Side-chain replacements in a nanobody against a bacterial DUF1579 protein

A tryptophan on a strand near the C-terminus marks the site examined here on the target, a bacterial DUF1579 domain-containing protein. The binder is a 118-residue nanobody. All structures and effects on binding are computed estimates, and none has been measured.

Target sequence: MNEHRRVKPEVGSRDFDFEFGEWEVQHRTKRADGTWLEFSGTSVTRPTMDGMGNVEENRFHKPGGVTRGLALRTYDAKADLWAIWWVDGRDPHAALDPPVKGRFVEGVGTFYADNIVDGKTIRTRYIWSKITARTARWEQALSMDAGATWDTNWIMEFRRQ

Starting nanobody sequence: QVQLVEYGGGSVQAGGYLRLSCVASGSLSFLRIVGWYRQAPGKERELVASISLEGIIKYADSVKGRFTISRDNAKNTVYLQMNSLKPEDTAVYYCAAADRFSPPQDYWGQGTQVTVSS

Co-folded model of the target and the binder:
């Protein structure tokens, strides 16, 4: 009975509760020459599926205009695993890539997906970290060598409005 | 992580044709959508044509039936065939692409001038 209460608590389903609400976001994306482009945006996340999922809407305020994207997240309590899909507003009818999957451990969320591109495996990694009531950090990296090395190419710094 | 370079601009008379090429420094399979935009003096930049990773094509109404976009993955190149050119098509033409795996990231070429004289 006591072991039952300590194993797989519902707290995993609340891993993204910190993100609910409205945020100002500073973005950094890596250019081909290795320099970084910085721009601002906003993010709004709200729960769905009676708390078993959430939707995040991003607006990106770039020099060429505002673009949009959606993240859909769902939690599988049996697997203790989140899946995250991305809808790119620049091509809203595109087939979705496979979701990244992962979980939080001690306040750090780590998520992976593999895609086959031109016969080669490209691994995507998301990391959520530095989470407080008023701030959070997200980053993406790609690996072309099955996770042996990683190239971080997108960073989001969240500040609550 | 991708550079785009435009080729094929120039001057032609009305009714003429040009073919623009956009050469990417890497595989087009890393790009969700590639498009041609144009900006005439004193006007805002506008989409001319785009092609998605799945091959879905869009055209601006002003060029539909006259322009054709296509891609060659082996050459990492996207083409814009421009037929029946009009003076109104005079502009700097830019290639731009949306990164597949870093959604807010986009890439722009430096542009190529197209001039159509009446």
């Amino acid at each position: 009975m006591n072991e039952h209460r300590r194993v797989k608590p519902e707290v995993g389903s609340r891993d993204f509760d910190f993100e609910f609400g409205e945020w100002e976001v500073q973005h950094r994306t890596k250019r081909a020459d290795g320099t970084w482009l910085e721009f601002s945006g906003t993010s709004v996340t709200r729960p769905t599926m009676d708390g078993m999922g959430n939707v995040e809407e991003n607006r990106f305020h770039k020099p060429g205009g505002v673009t949009r994207g959606l993240a859909l997240r769902t939690y599988d309590a049996k697997a203790d695993l989140w899946a995250i899909w991305w809808v790119d507003g620049r091509d809203p009818h595109a087939a979705l890539d496979p979701p990244v999957k992962g979980r939080f451990v001690e306040g750090v969320g780590t998520f992976y997906a593999d895609n086959i591109v031109d016969g080669k495996t490209i691994r995507t990694r998301y990391i959520w970290s530095k989470i407080t009531a008023r701030t959070a950090r997200w980053e993406q990296a790609l690996s072309m060598d099955a996770g042996a090395t990683w190239d971080t190419n997108w960073i989001m710094e969240f500040r609550r409005q | 992580q991708v550079q785009l370079v435009e080729y094929g601009g120039g001057s032609v008379q009305a009714g003429g044709y040009l073919r623009l090429s956009c050469v990417a420094s890497g595989s087009l399979s890393f790009l969700r959508i590639v498009g041609w935009y144009r900006q005439a003096p004193g006007k805002e930049r506008e989409l001319v044509a785009s092609i998605s990773l799945e091959g879905i094509i869009k055209y601006a109404d002003s060029v539909k039936g006259r322009f054709t976009i296509s891609r060659d993955n082996a050459k990492n190149t996207v083409y814009l065939q421009m037929n029946s050119l009009k003076p109104e098509d005079t502009a700097v033409y830019y290639c731009a692409a949306a990164d597949r795996f870093s959604p807010p990231q986009d890439y722009w070429g430096q542009g190529t001038q197209v001039t159509v004289s009446s």

Numbering is sequential along each chain rather than by an antibody scheme. Initially, the binder's CDR3 prolines P103 and P104 rest on that tryptophan, target W154, and binder F101 lies against target N115, V117 and L142. Binder R32 and R100 form salt bridges with target D97, while CDR1 reaches target V117, D118 and I122. Each mutant is compared with the parent sequence, meaning the best design so far.

F30P+P103T+D106R is evaluated for binding, and the prediction is strongly unfavorable. In the parent, binder F30 covers target V117 and I122, binder P103 meets target W86 and W154, and binder D106 pairs with target K62. The mutant cannot be placed reliably, so its contacts are unknown. Arginine near that lysine could be repulsive, but the three effects are inseparable.

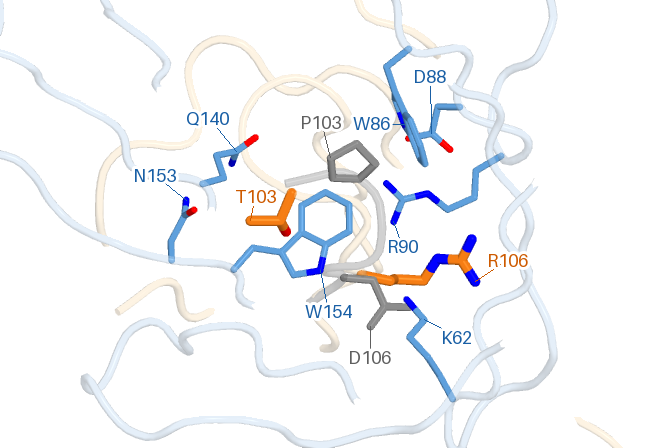
P103T and D106R, laid onto the earlier pose near target K62, W86 and W154, with old side chains gray, new ones orange and target residues blue. The close-ups each come from a single predicted structure, whose polar contacts are dashed; the text goes by what most predictions agree on, which may be fewer bonds.

The predicted effect of S27A+I33V+F101W is weaker binding. In CDR1, alanine gives up the serine's hydrogen bond to target D118, while valine rests on target D91. Tryptophan keeps the phenylalanine's contacts and adds target I122. The lost hydrogen bond may outweigh the added packing, and the parent is retained.

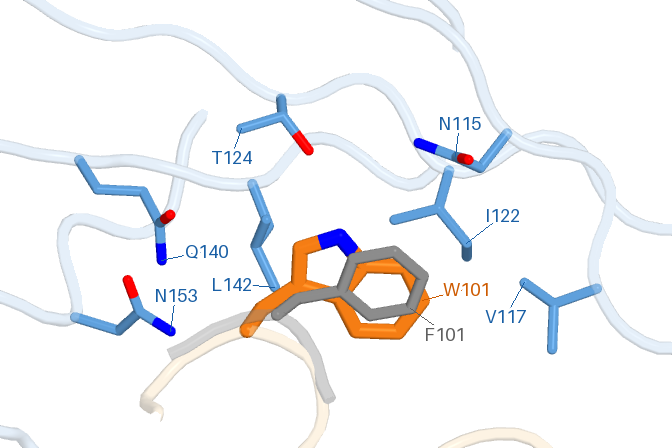
F101W beside target N115, V117, I122 and L142.

For A98I+S102H, predicted affinity improves over the parent sequence. Both replacements lie in CDR3. Isoleucine lies against target R90, which alanine hardly reached. Histidine loses the serine's hydrogen bond to target Q140, but both bonds to and packs against target N153. Closer packing may explain the gain, and the pair is carried forward.

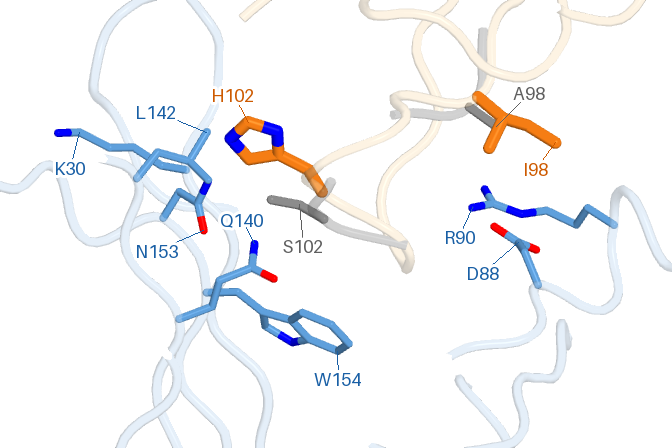
A98I and S102H near target R90, Q140 and N153.

The binder next receives S29L+F30L+Q105L, and the modelled outcome is an improvement. In CDR1, L29 loses the hydrogen bond to target D118, and L30 keeps target V117 but leaves I122 and M144. In CDR3, L105 gives up hydrogen bonds to target T29 and the K30 backbone, only grazing target K30 and R31. These losses do not explain the gain. All three leucines enter the parent sequence.

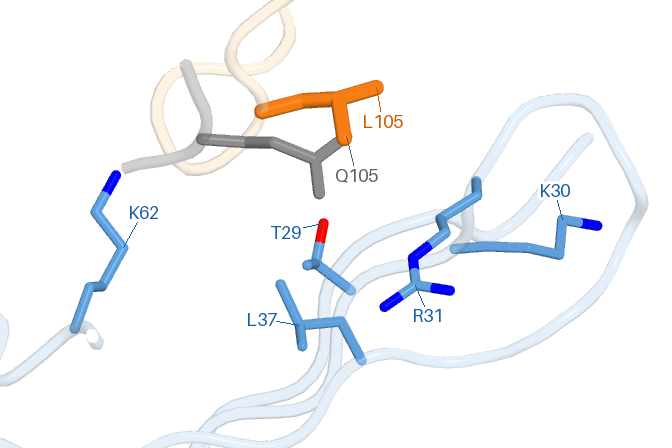
Q105L beside target T29, K30 and R31.

F101L is assessed alone, and the computed verdict is unfavorable. Leucine keeps target I122 and the backbone hydrogen bond to target Q140, but loses target N115 and V117. Elsewhere, the bond between binder S27 and target D118 disappears, although binder D106 gains a salt bridge to target K62. The aromatic ring probably spans this patch better, and F101 stays.

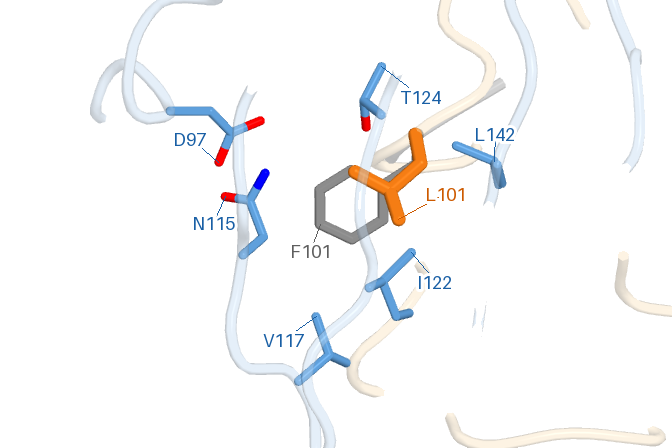
F101L near target N115, V117 and I122.

With P104D+L105Y, binding is expected to become much weaker. At the CDR3 tip, aspartate hydrogen bonds to target T29 but loses the proline's contact with target W154 and its backbone bond to target K62. Tyrosine adds packing and hydrogen bonds along target K30 and R31, while binder H102 loses bonds to target T29 and N153. A charge among aromatic rings may be costly, though tyrosine could also contribute.

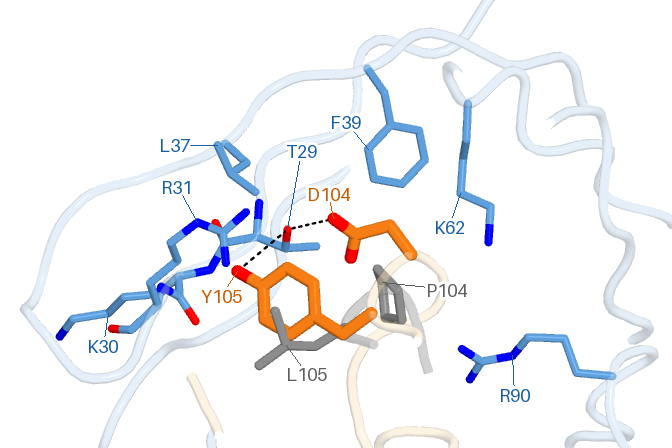
P104D and L105Y among target T29, K30, R31 and F39.

Predicted affinity for I98E+P104I falls far below that of the parent sequence. The replaced isoleucine lay on target R90, and the proline on target T29, F39 and W154. No dependable binding arrangement emerges. Glutamate could in principle pair with the arginine, but nothing here supports that or separates the two replacements.

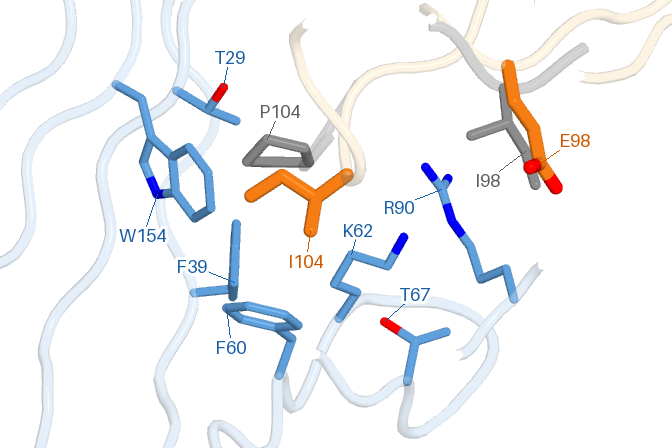
I98E and P104I near target F39, R90 and W154.

Introducing L30P+I98F+P103K produces a large computed decline. Binder P30 still touches target V117, and binder F98 still touches target R90. Lysine keeps target W86 and W154 and extends to W138 and M156, but loses the backbone bond to target R90. The binder shifts, breaking the bond from its S27 to target D118. A long, charged side chain may fit this largely nonpolar patch poorly, although its effect is not isolated.

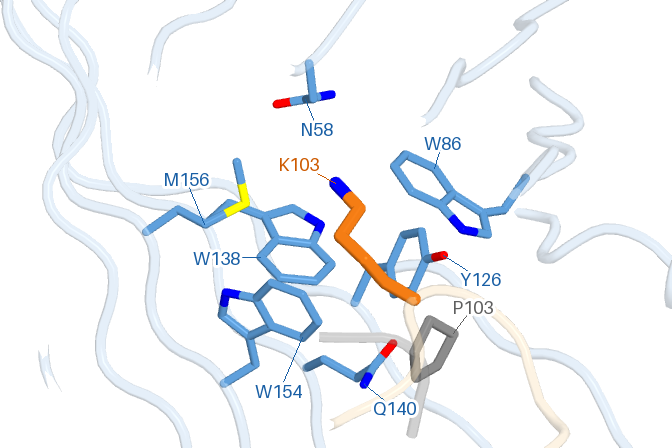
P103K among target W86, W138, W154 and M156, with the old binder laid onto the new pose.

P104V is tested singly, and the prediction is strongly unfavorable. Valine retains target F39, W154 and the backbone bond to K62, loses target T29, and adds contacts with target F60, K62 and R90. The contacts alone do not account for so large a drop. Proline restricts backbone rotation and probably holds the loop in shape, which also fits the aspartate and isoleucine mutants.

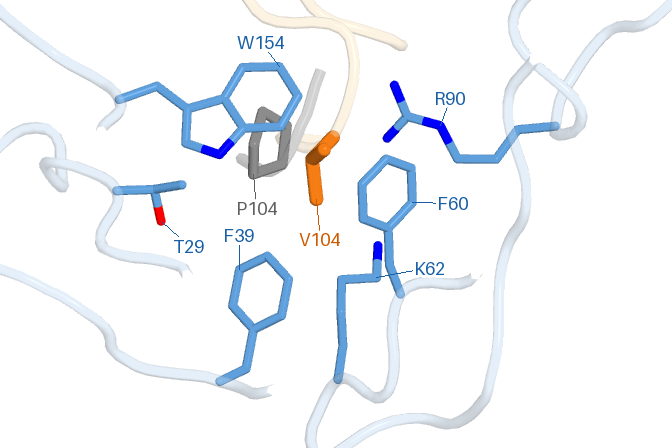
P104V beside target F39, F60, K62 and W154.

L30A+H102G is predicted to strengthen binding. Alanine only brushes target V117, and glycine gives up the histidine's hydrogen bonds to target T29 and N153. Neighboring binder P103 leaves target W86 and R90 for T29 and N153, and binder S27 packs against target D118. Removing bulk may let the loops settle differently, though neither replacement can be credited alone. This mutant becomes the parent.

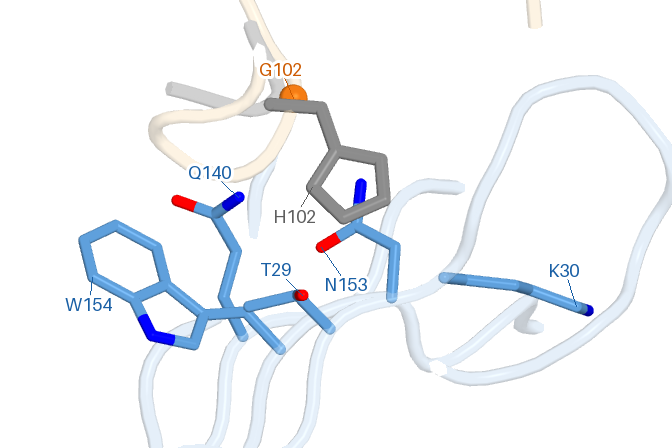
H102G near target T29, Q140, N153 and W154.

G102S+Y107F shows a decline in modelled affinity from the parent sequence. Serine restores a hydrogen bond to target N153. At the end of CDR3, phenylalanine fails to hold the tyrosine's contacts with target R31 and A32, and binder L105 also loses target R31. Either that loosening or the loss of glycine's flexibility could be responsible.

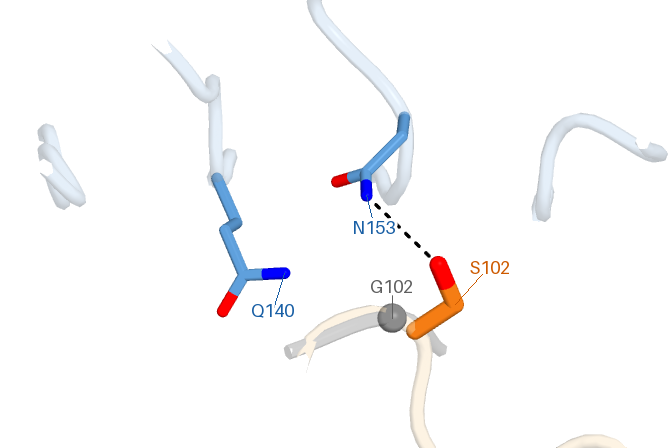
G102S beside target Q140 and N153.

The replacement L105I is made, and the predicted outcome is better binding. Isoleucine keeps the leucine's packing on target T29 and R31 and its backbone bond to target R90, and also reaches target F39. Binder Q1 and Y107 gain contacts with target K30. Since the two side chains are isomers, branching nearer the backbone probably gives the better fit. I105 is carried forward.

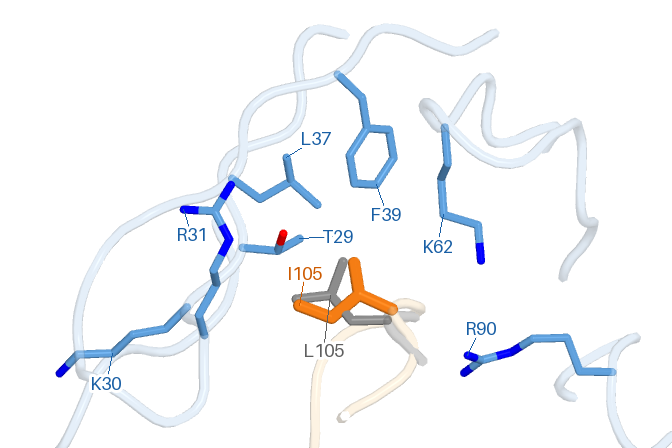
L105I among target T29, R31, F39 and R90.

On evaluation, I98P+I105L is predicted to be strongly unfavorable. Proline still touches target R90, while leucine again misses target F39. Binder Q1 loses target K30 and R31, and binder F101 loses a backbone bond to target N153. Reversing the previous gain presumably explains part of the drop, and proline may also distort the base of CDR3.

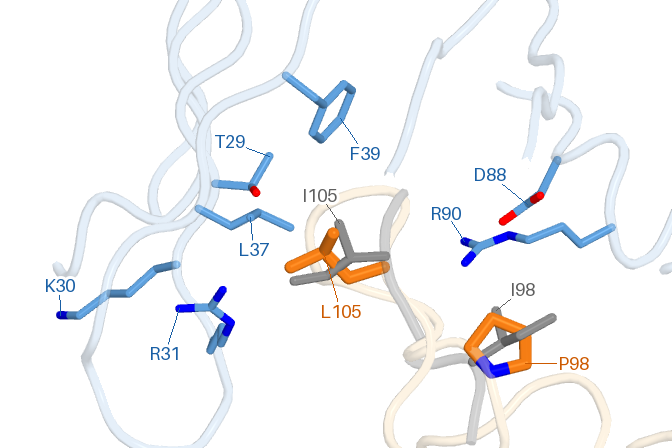
I98P and I105L near target R31, F39 and R90.

The expected effect of A30M+I105Y is much weaker binding. Methionine packs against target V117 and I122, where alanine made little contact. Tyrosine keeps target R31 and reaches L37, but loses target T29, F39 and the backbone bond to R90. Binder Q1, F101 and Y107 also lose contacts. The ring may be too large here, consistent with the earlier tyrosine mutant, though neither isolates it.

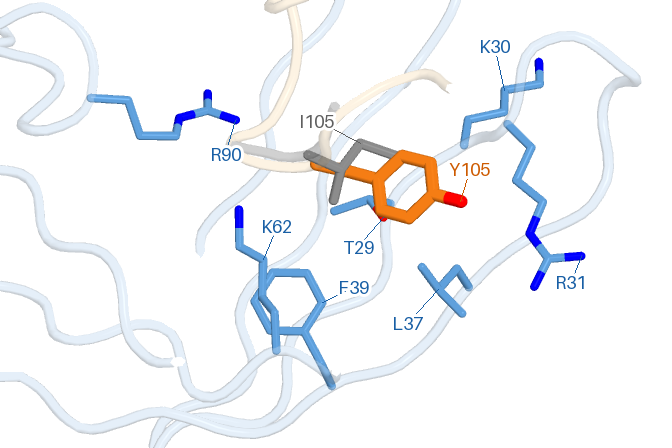
I105Y near target T29, R31, L37 and F39.

For E54D, predicted affinity is about the same as for the parent sequence. This CDR2 glutamate hydrogen bonds to the backbone of target A95 but sits near the like charge of target D91. The shorter aspartate loses both interactions and only skims target H93, A94 and A95. The effects may cancel, and E54 stays.

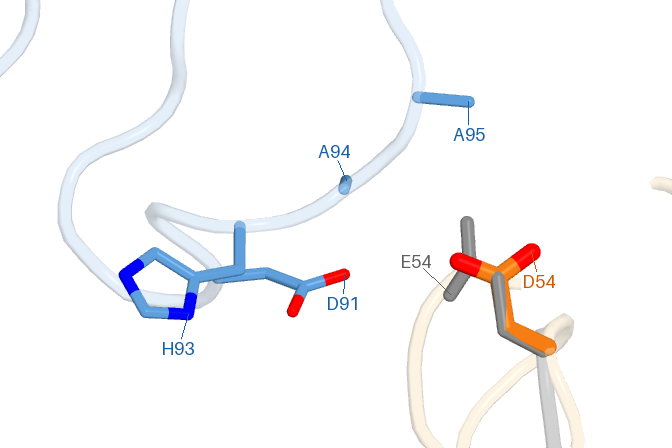
E54D beside target D91, H93, A94 and A95.

The best design overall is the L105I mutant, which differs from the start by S29L+F30A+A98I+S102G+Q105I. It has a confidently modelled interface and is predicted to bind far better than the starting nanobody.

Final nanobody sequence: QVQLVEYGGGSVQAGGYLRLSCVASGSLLALRIVGWYRQAPGKERELVASISLEGIIKYADSVKGRFTISRDNAKNTVYLQMNSLKPEDTAVYYCAAIDRFGPPIDYWGQGTQVTVSS

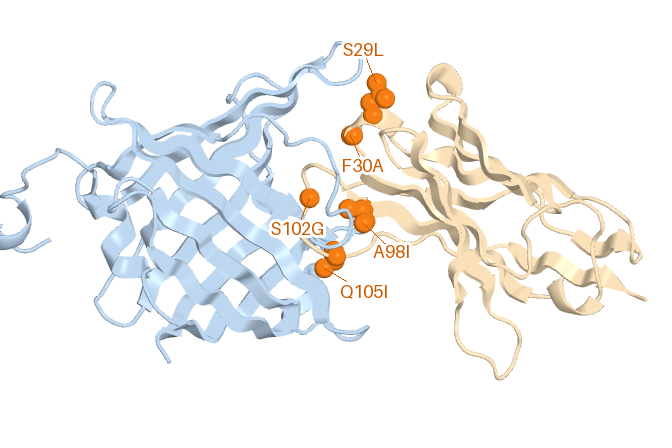
The final complex, with the target pale blue, the binder pale orange and side chains that differ from the start as orange spheres.

The predictions favor an interface carried by CDR3. Single replacements support phenylalanine at binder position 101 against target N115, V117 and I122, proline at 104 against target F60 and W154, and isoleucine at 105 against target T29, R31 and F39. Combined replacements suggest, less firmly, keeping binder I98 on target R90, P103 on target W154 and Y107 on target R31 and A32, with small residues at binder positions 30 and 102.

The favored design also retains polar anchors: binder S27 with target D118, binder R32 and R100 with target D97, and binder D106 with target R90. The predictions argue most clearly against replacing binder P104 or shrinking F101 to leucine. New charges in CDR3, proline at 30 or 98 and tyrosine at 105 appear only in combinations predicted to bind much more weakly. Across these mutants, loop shape and side-chain fit seem to matter more than added hydrogen bonds.